The starting design is a 76-residue minibinder, one strand followed by three helices, modelled against a DUF2283 domain-containing protein, of which the sequence here may be a single domain.

Target: MAEVAELSKVVRTLPALVSALGQNQIFLHYDDEADILYINFNDTPVEADDSELTDDDLIIRYLSGKIVGITMLNARGKSN

Starting design: SRITMRLDFSRMSEEDLEELFRRAARALGEEIVEEIRGFEAAVEGEEEPSEEEAARGLARLLRALALALERILRRQ

The predicted pose of the binder on its target:
Amino acid sequence: MAEVAELSKVVRTLPALVSALGQNQIFLHYDDEADILYINFNDTPVEADDSELTDDDLIIRYLSGKIVGITMLNARGKSN
Amino acid sequence: SRITMRLDFSRMSEEDLEELFRRAARALGEEIVEEIRGFEAAVEGEEEPSEEEAARGLARLLRALALALERILRRQ
């Protein structure tokens, strides 16, 4: 069982990914009735000036070319 | 119902994060291990991920965490 080694990689990688986005905290909100996961980096969501819907149902929100939020549609349904 | 969580890396040690994901692993079983392995494979070949790669990797991990927490709370 490689559980410990994999958890150690997550523990080191998750803050690095957040830092790569220029952020230091995550506000996570899952709406189970809509099956939408909201990922923001500020207590109050930042207003975006652009957005992109990916082919895997992520809405990536931008402000001046920086990612300021991620919305995942069909969060539970992604794995079938 | 709703799941709301704040992860503040200035307050959480590596041990705190490990405990969080260990609890998630107990709730999801093999599912979260597979997500962690898929995440590691997707980003391990990059010295520094692009912002889009970081966003996708982050979304995968946070999805697994959110579903684990929902499962834990619904069992109460």

The binder's strand pairs with a target strand, with backbone hydrogen bonds from binder I3, M5 and L7 to target Y30, L28 and I26. Just beyond it, binder F9 settles among target L14, P15, V18 and I26. Helices 1 and 2 hold the target's N-terminal helical stretch, while helix 3 lies across its hydrophobic strand residues and reaches its C-terminal end.

All structures here are computed, and every gain, loss or lack of change is likewise an estimate rather than a measurement. Each mutant is made from, and compared with, the template, meaning the best design so far. Mutations always refer to the binder.

## Mutant 1: E52R

E52R, in helix 3, leaves predicted binding about the same. The original glutamate lies near a target glutamate, also numbered E52, and arginine turns that like-charge pair into a salt bridge. Attractive as the exchange looks, it brings no net gain, and the starting design remains the template.

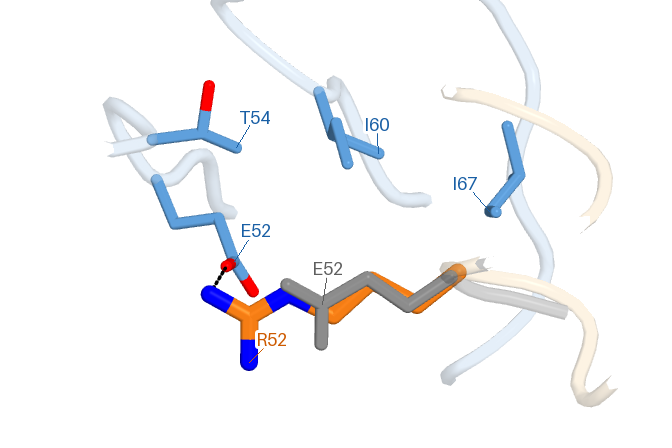
E52R beside target E52, T54, I60 and I67, with the old side chain in gray, the new one in orange and target residues in blue. Dashes in these pictures mark polar contacts in a single prediction; a bond that most other predictions lack is treated as absent in the text.

## Mutant 2: S1A/R2K/R56K

S1A/R2K/R56K scores level with the template and is not kept. At the N-terminus, binder A1 adds a hydrogen bond from its backbone to target D32, and K2 rests against target D31 where the arginine met H29. In helix 3, K56 still touches target T54 and L58 but lacks the salt bridge to D56. These changes may each be small, or they may cancel.

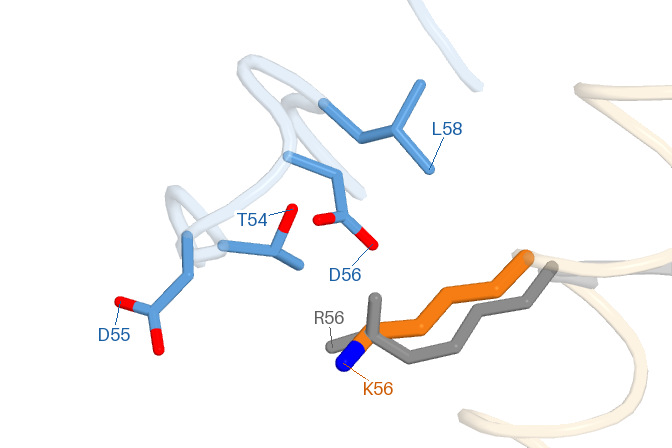
R56K with target T54, D55, D56 and L58.

## Mutant 3: S10R

S10R, in the loop after the strand, makes no appreciable difference to predicted binding. Serine has no consistent partner on the target, whereas the longer arginine reaches target N24. That contact seems to be worth little, and the template is unchanged.

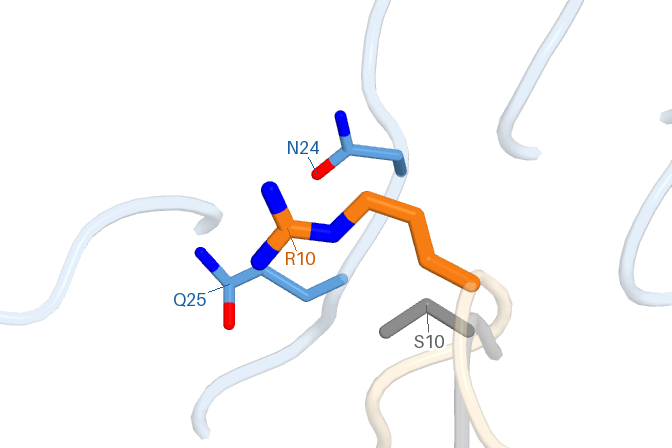
S10R near target N24 and Q25.

## Mutant 4: S1G/S50D/A64L

The prediction for S1G/S50D/A64L is neutral, so the template stays. Like alanine, glycine at position 1 keeps the backbone pairing with target D32 and adds a hydrogen bond to it. Binder positions 50, just before helix 3, and 64, within it, make no lasting target contact with either the old or the new side chains.

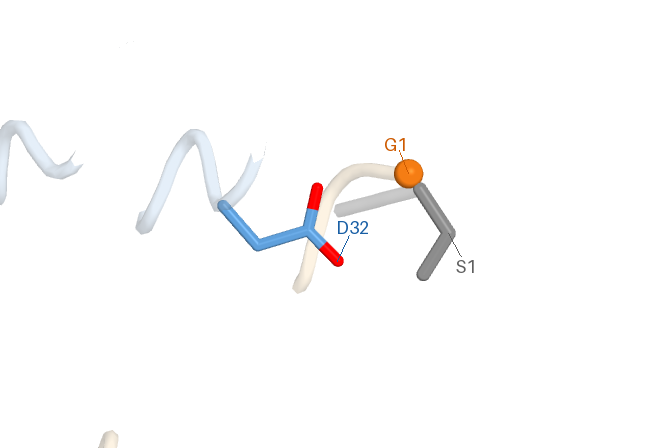
S1G next to target D32.

## Mutant 5: F21Q/E35D/R56I

F21Q/E35D/R56I is predicted to impair binding severely and is discarded. The mutant cannot be placed reliably on the target, so we have only the old contacts to go on. Binder F21, in helix 1, lies against target V10 and L14; E35, in helix 2, only grazes target S79; and R56 bridges to target D56. Putting a polar amide on the hydrophobic V10 and L14 surface is a plausible cause, but the three mutations are not separated.

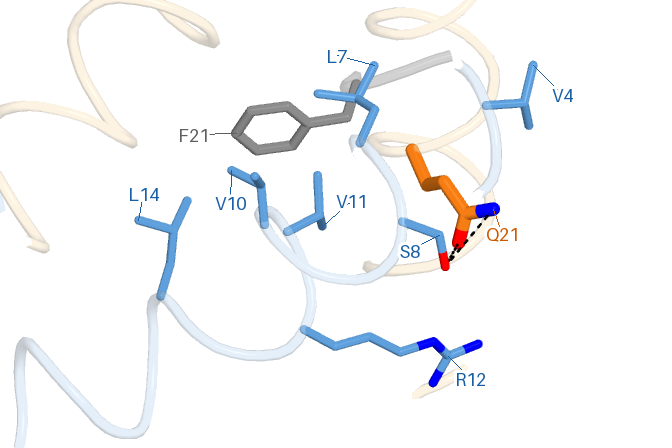
F21Q among target residues including L7, V10, V11 and L14.

## Mutant 6: I3V

With I3V, in the strand, predicted binding holds steady. Valine preserves the backbone hydrogen bond to target Y30 but loses isoleucine's packing against that residue, while binder R56 picks up a salt bridge to target D55. The backbone pairing may matter more here than the extra carbon. The template retains isoleucine.

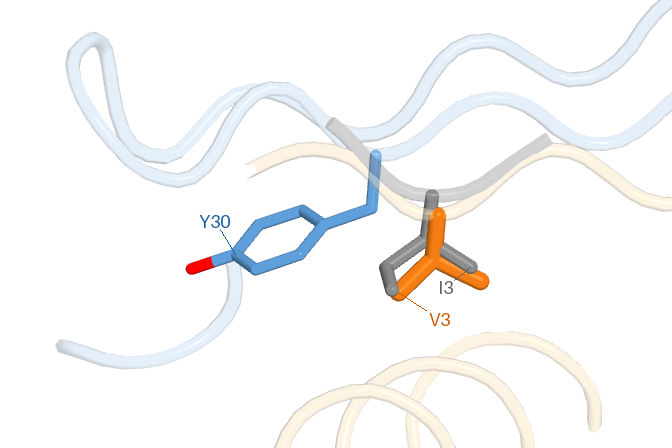
I3V alongside target Y30.

## Mutant 7: E51R

E51R, at the start of helix 3, is predicted to improve binding and becomes the template. The glutamate leans on target L21 and forms a salt bridge with K66. Arginine gives these up to lie against target Y62 and G65 and hydrogen-bond to the G65 backbone. Its long side chain and flat guanidinium group suit an aromatic ring with a carbonyl nearby, which may explain the gain.

The wider interface also adjusts. Binder M5 gains contact with target L28, F39 with target L14, and E40 with the backbone of target V10, while a few contacts disappear, including binder A54 against target L21.

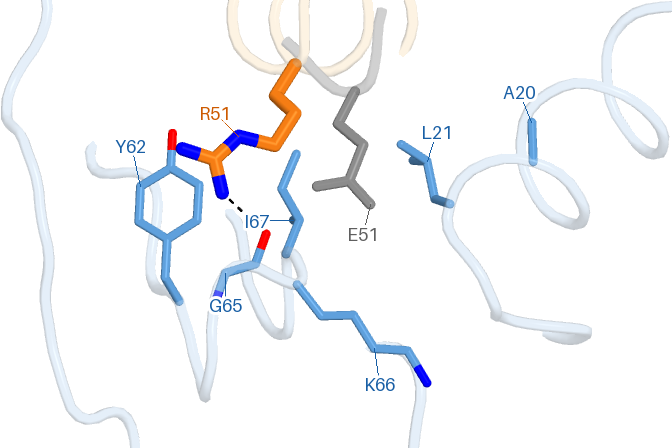
E51R with target L21, Y62, G65, K66 and their neighbours.

## Mutant 8: L7E/E40R/R56A

L7E/E40R/R56A is a far poorer predicted binder and is dropped. No dependable model of its complex emerges. In the template, binder L7 pairs with and packs against target I26, E40 in helix 2 lies along target K9, and R56 bridges to target D56. The mutant would put a charge into a hydrophobic strand contact, set arginine beside lysine and remove a salt bridge, and any of these could contribute.

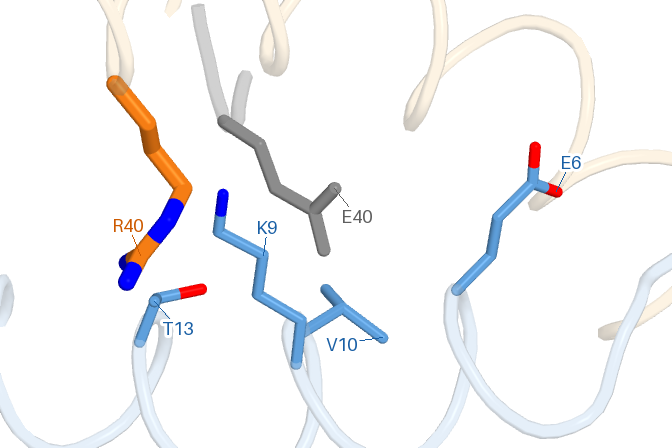
E40R laid onto the template's pose, with target E6, K9, V10 and T13.

## Mutant 9: F39M

F39M, in helix 2, scores below the template. Phenylalanine spans target V10, T13, L14 and L17, and methionine keeps all of these except L14. Binder E40 also trades its hydrogen bond to the target V10 backbone for a salt bridge with K9, and binder M5 loses target L28. The broad, rigid ring probably covers this helical face better than a flexible chain does, and F39 stays.

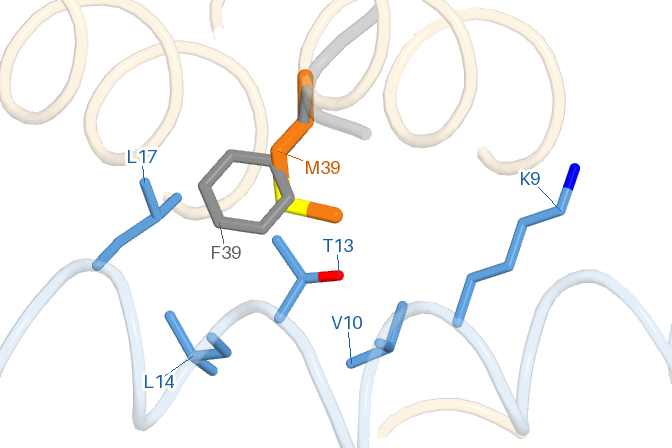
F39M facing target K9, V10, T13, L14 and L17.

## Mutant 10: S1I

S1I is predicted to impair binding and is left behind. The binder's first residue hydrogen-bonds to target D32 through its backbone in both models, now specifically to the D32 backbone, so the contacts do not really explain the loss. Since alanine and glycine are tolerated in earlier combinations, a bulky, branched side chain may suit this terminus less well.

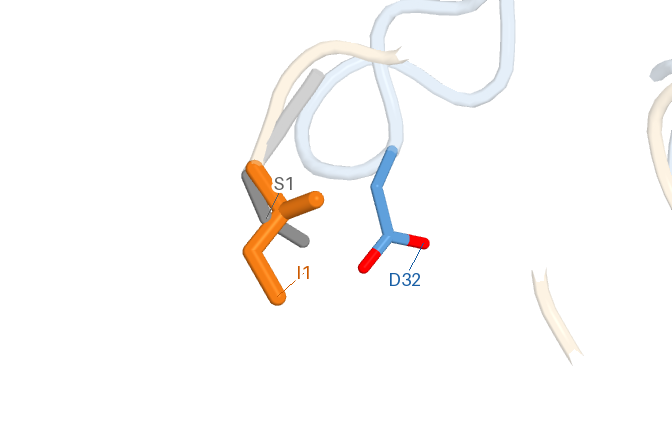
S1I beside target D32.

## Mutant 11: R56Q

R56Q gives much the same predicted binding as the template and is not adopted. Glutamine replaces the salt bridge to target D56 with a hydrogen bond and still rests on target L58. Together with the earlier lysine, this suggests that the salt bridge is dispensable. Its loss alone is therefore unlikely to explain the large drops in the mutants containing R56I and R56A.

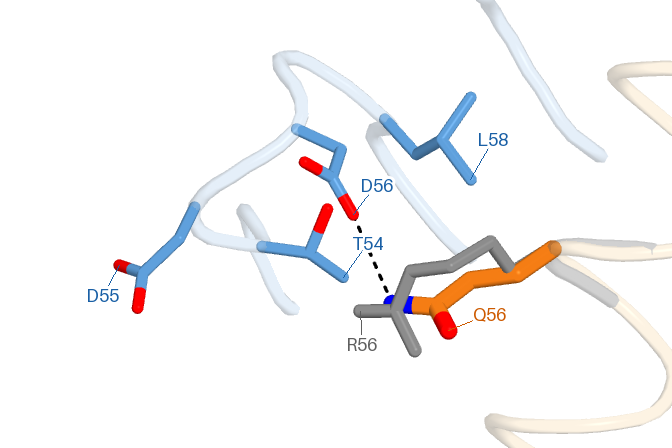
R56Q near target T54, D55, D56 and L58.

## Mutant 12: E18L

E18L, in helix 1, makes a better predicted binder and joins E51R in the template. The glutamate touches target L7, while leucine covers both L7 and V11 on the target helix. The likely benefit is that a nonpolar patch now meets a nonpolar side chain, with no carboxylate to desolvate. In helix 2, binder R37 gains packing against target E6, and E40 gains packing and a hydrogen bond with target T13.

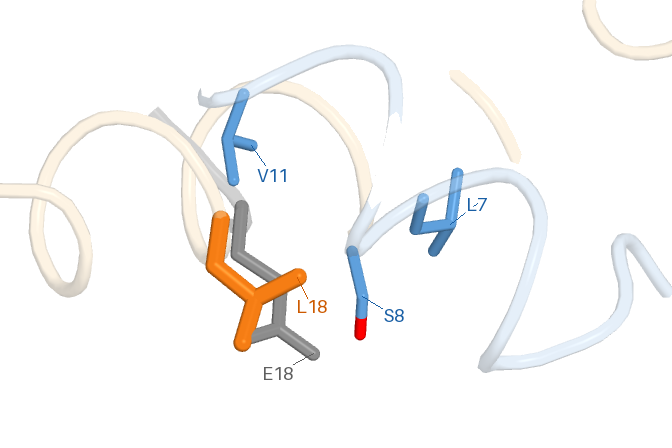
E18L with target L7, S8 and V11.

## Mutant 13: I3K/E40D/V43K

I3K/E40D/V43K scores far below the template and goes no further. Its bound arrangement is too uncertain to read. The lysines replace binder I3, which lies against target Y30, and V43 in helix 2, which lies against target L17, so both bring charge to nonpolar contacts. Aspartate may also be too short for the hydrogen bonds that E40 makes to target V10 and T13. We cannot tell which matters most.

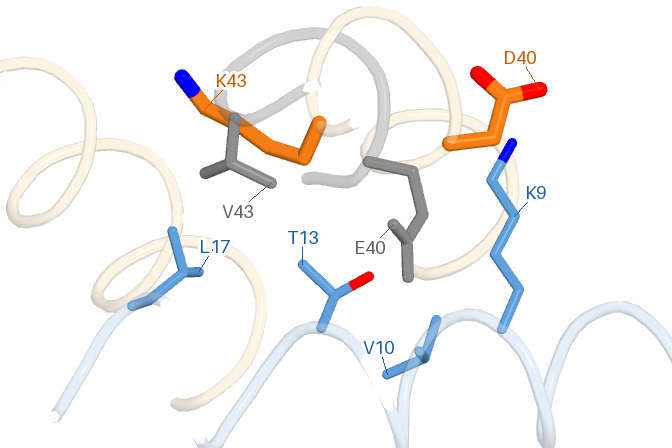
E40D and V43K with target K9, V10, T13 and L17.

## Mutant 14: S10R

S10R, now on the E18L/E51R template, again has no clear predicted effect. Serine only brushes target N24 and arginine packs against it, while elsewhere a few contacts lapse, such as binder V33 with target A2. The template keeps its serine.

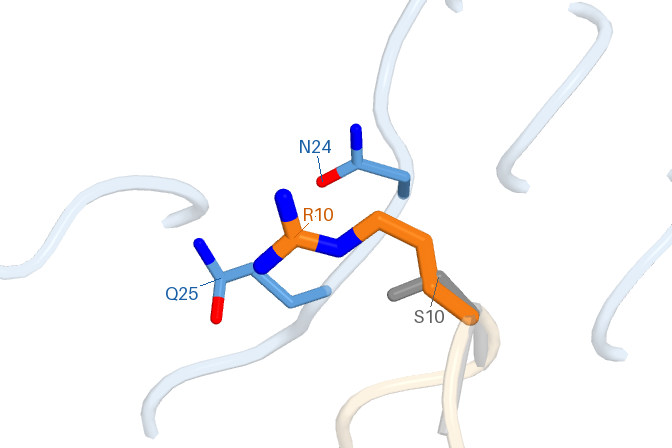
S10R beside target N24 and Q25.

## Mutant 15: E52R

On this same template, E52R is predicted to impair binding greatly and is not kept. The binder's glutamate sits against target T54 and I60, close to target E52, but the mutant yields no trustworthy placement for comparison. The contacts do not explain why a mutation that is neutral in the starting design does so poorly here.

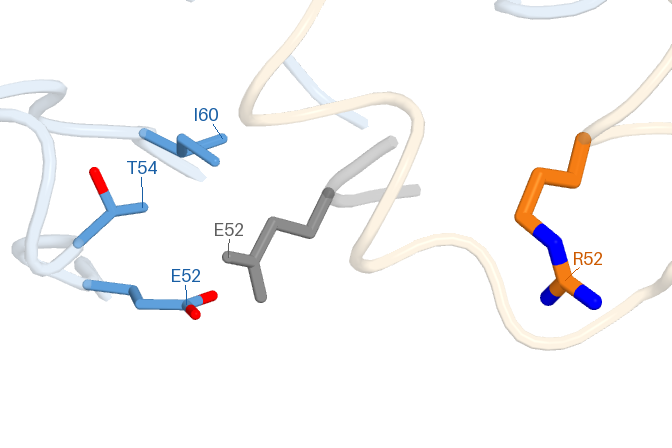
E52R laid onto the template's pose, with target E52, T54 and I60.

## Mutant 16: R6E

R6E, in the strand, scores on a par with the template, which stands. Glutamate still lies against target F27 but loses the hydrogen bond to Q25, which binder D8 now supplies. That compensation may be why a full charge reversal is tolerated.

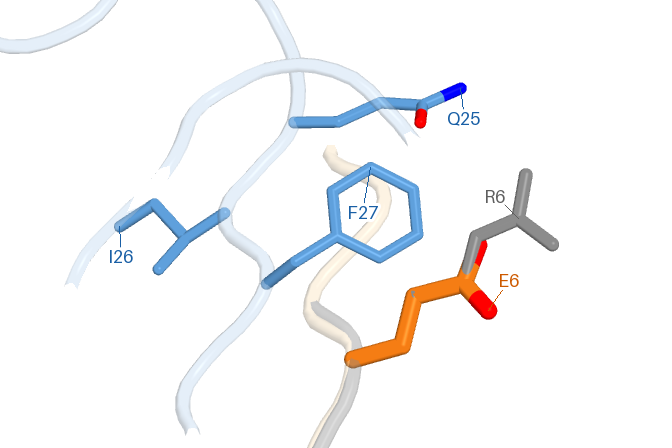
R6E across from target Q25, I26 and F27.

## Mutant 17: R2S/S10R/V33I

R2S/S10R/V33I scores above the template, and all three mutations are carried forward. Binder position 2 makes only glancing contact near target Y30 and D32, whether as arginine or serine, and R10 again meets target N24. In helix 2, I33 packs against target E6 where valine touched A2, and binder I36 also gains contact with E6.

S10R is neutral alone on this template, which points to R2S, V33I or the combination. A closer fit of helix 2 is a reasonable guess, but no mutant isolates it.

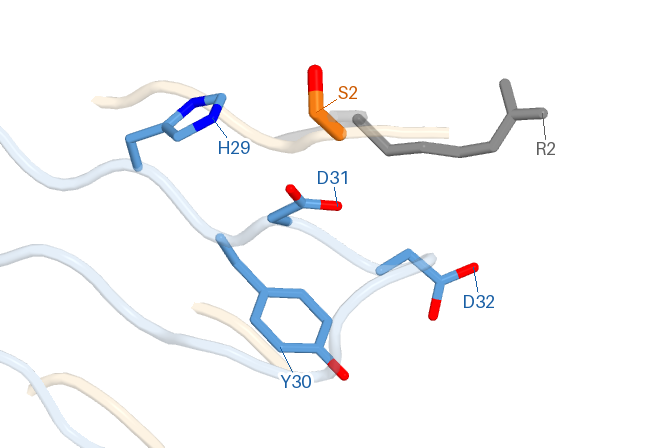
R2S with target H29, Y30, D31 and D32.

## Mutant 18: E52R

Made on the updated template, E52R leaves predicted binding essentially unchanged and is not retained. Arginine forms the salt bridge to target E52 and preserves the packing against T54 and I60. Binder R56 gains a bridge to target D55, while R51 loses its packing against target G65. Because R51 is present here too, adjacent arginines alone cannot account for the drop in mutant 15.

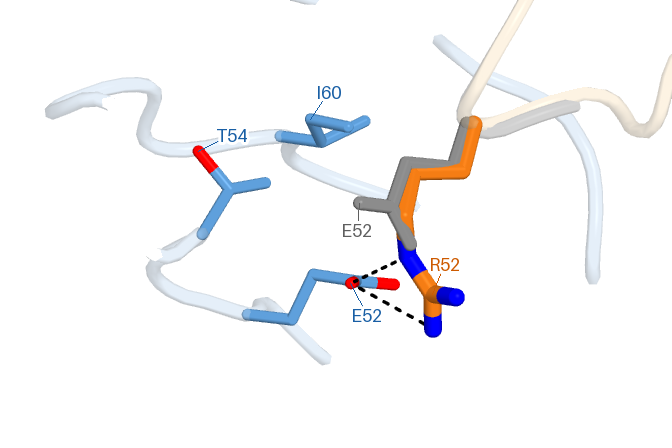
E52R near target E52, T54 and I60.

## The final design and what the target wants

The best design carries R2S/S10R/E18L/V33I/E51R. It is a far better predicted binder than the starting design, and its interface is modelled with confidence.

Final design: SSITMRLDFRRMSEEDLLELFRRAARALGEEIIEEIRGFEAAVEGEEEPSREEAARGLARLLRALALALERILRRQ

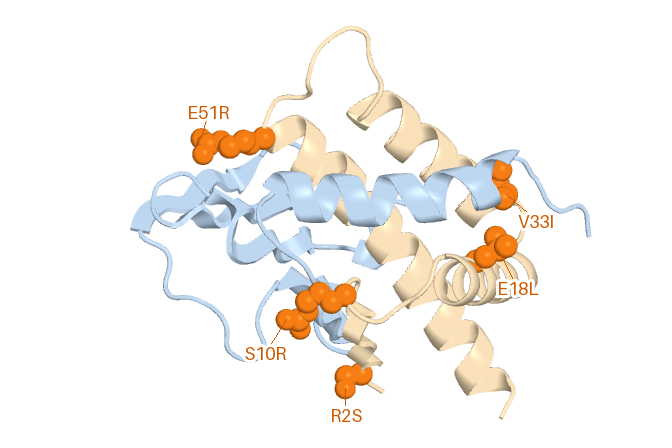
The whole final complex, with the target in pale blue, the binder in pale orange and the side chains that differ from the start as orange spheres.

The predictions favor a binder that pairs with the target's strand and covers its N-terminal helical stretch with hydrophobic side chains. Binder I3, M5 and L7 provide the pairing, with valine acceptable at position 3. Binder F9 and L62 sit in hydrophobic surroundings around target I26, although no mutant tests them. Against the helical stretch, the clearest preferences are leucine over glutamate at binder position 18 and phenylalanine over methionine at 39, with F21, I36 and V43 extending that nonpolar surface.

Among the binder's polar positions, the predictions favor arginine at 51, where it reaches target Y62 and the G65 backbone. Position 56 accepts long polar side chains with or without a charge, and position 6 accepts either charge. Binder E40 and R63 supply hydrogen bonds in the model, though their individual worth is untested, and S2, R10 and I33 are favored only as a set.

The predictions argue against isoleucine at binder position 1 and, less certainly because the evidence comes from combined mutations, against polar or charged replacements at 3, 7, 21 and 43. They also give no reason to chase the salt bridge at position 52, which brings no gain on any template tried. What they favor is keeping the hydrophobic contacts intact and extending the fit at their edges.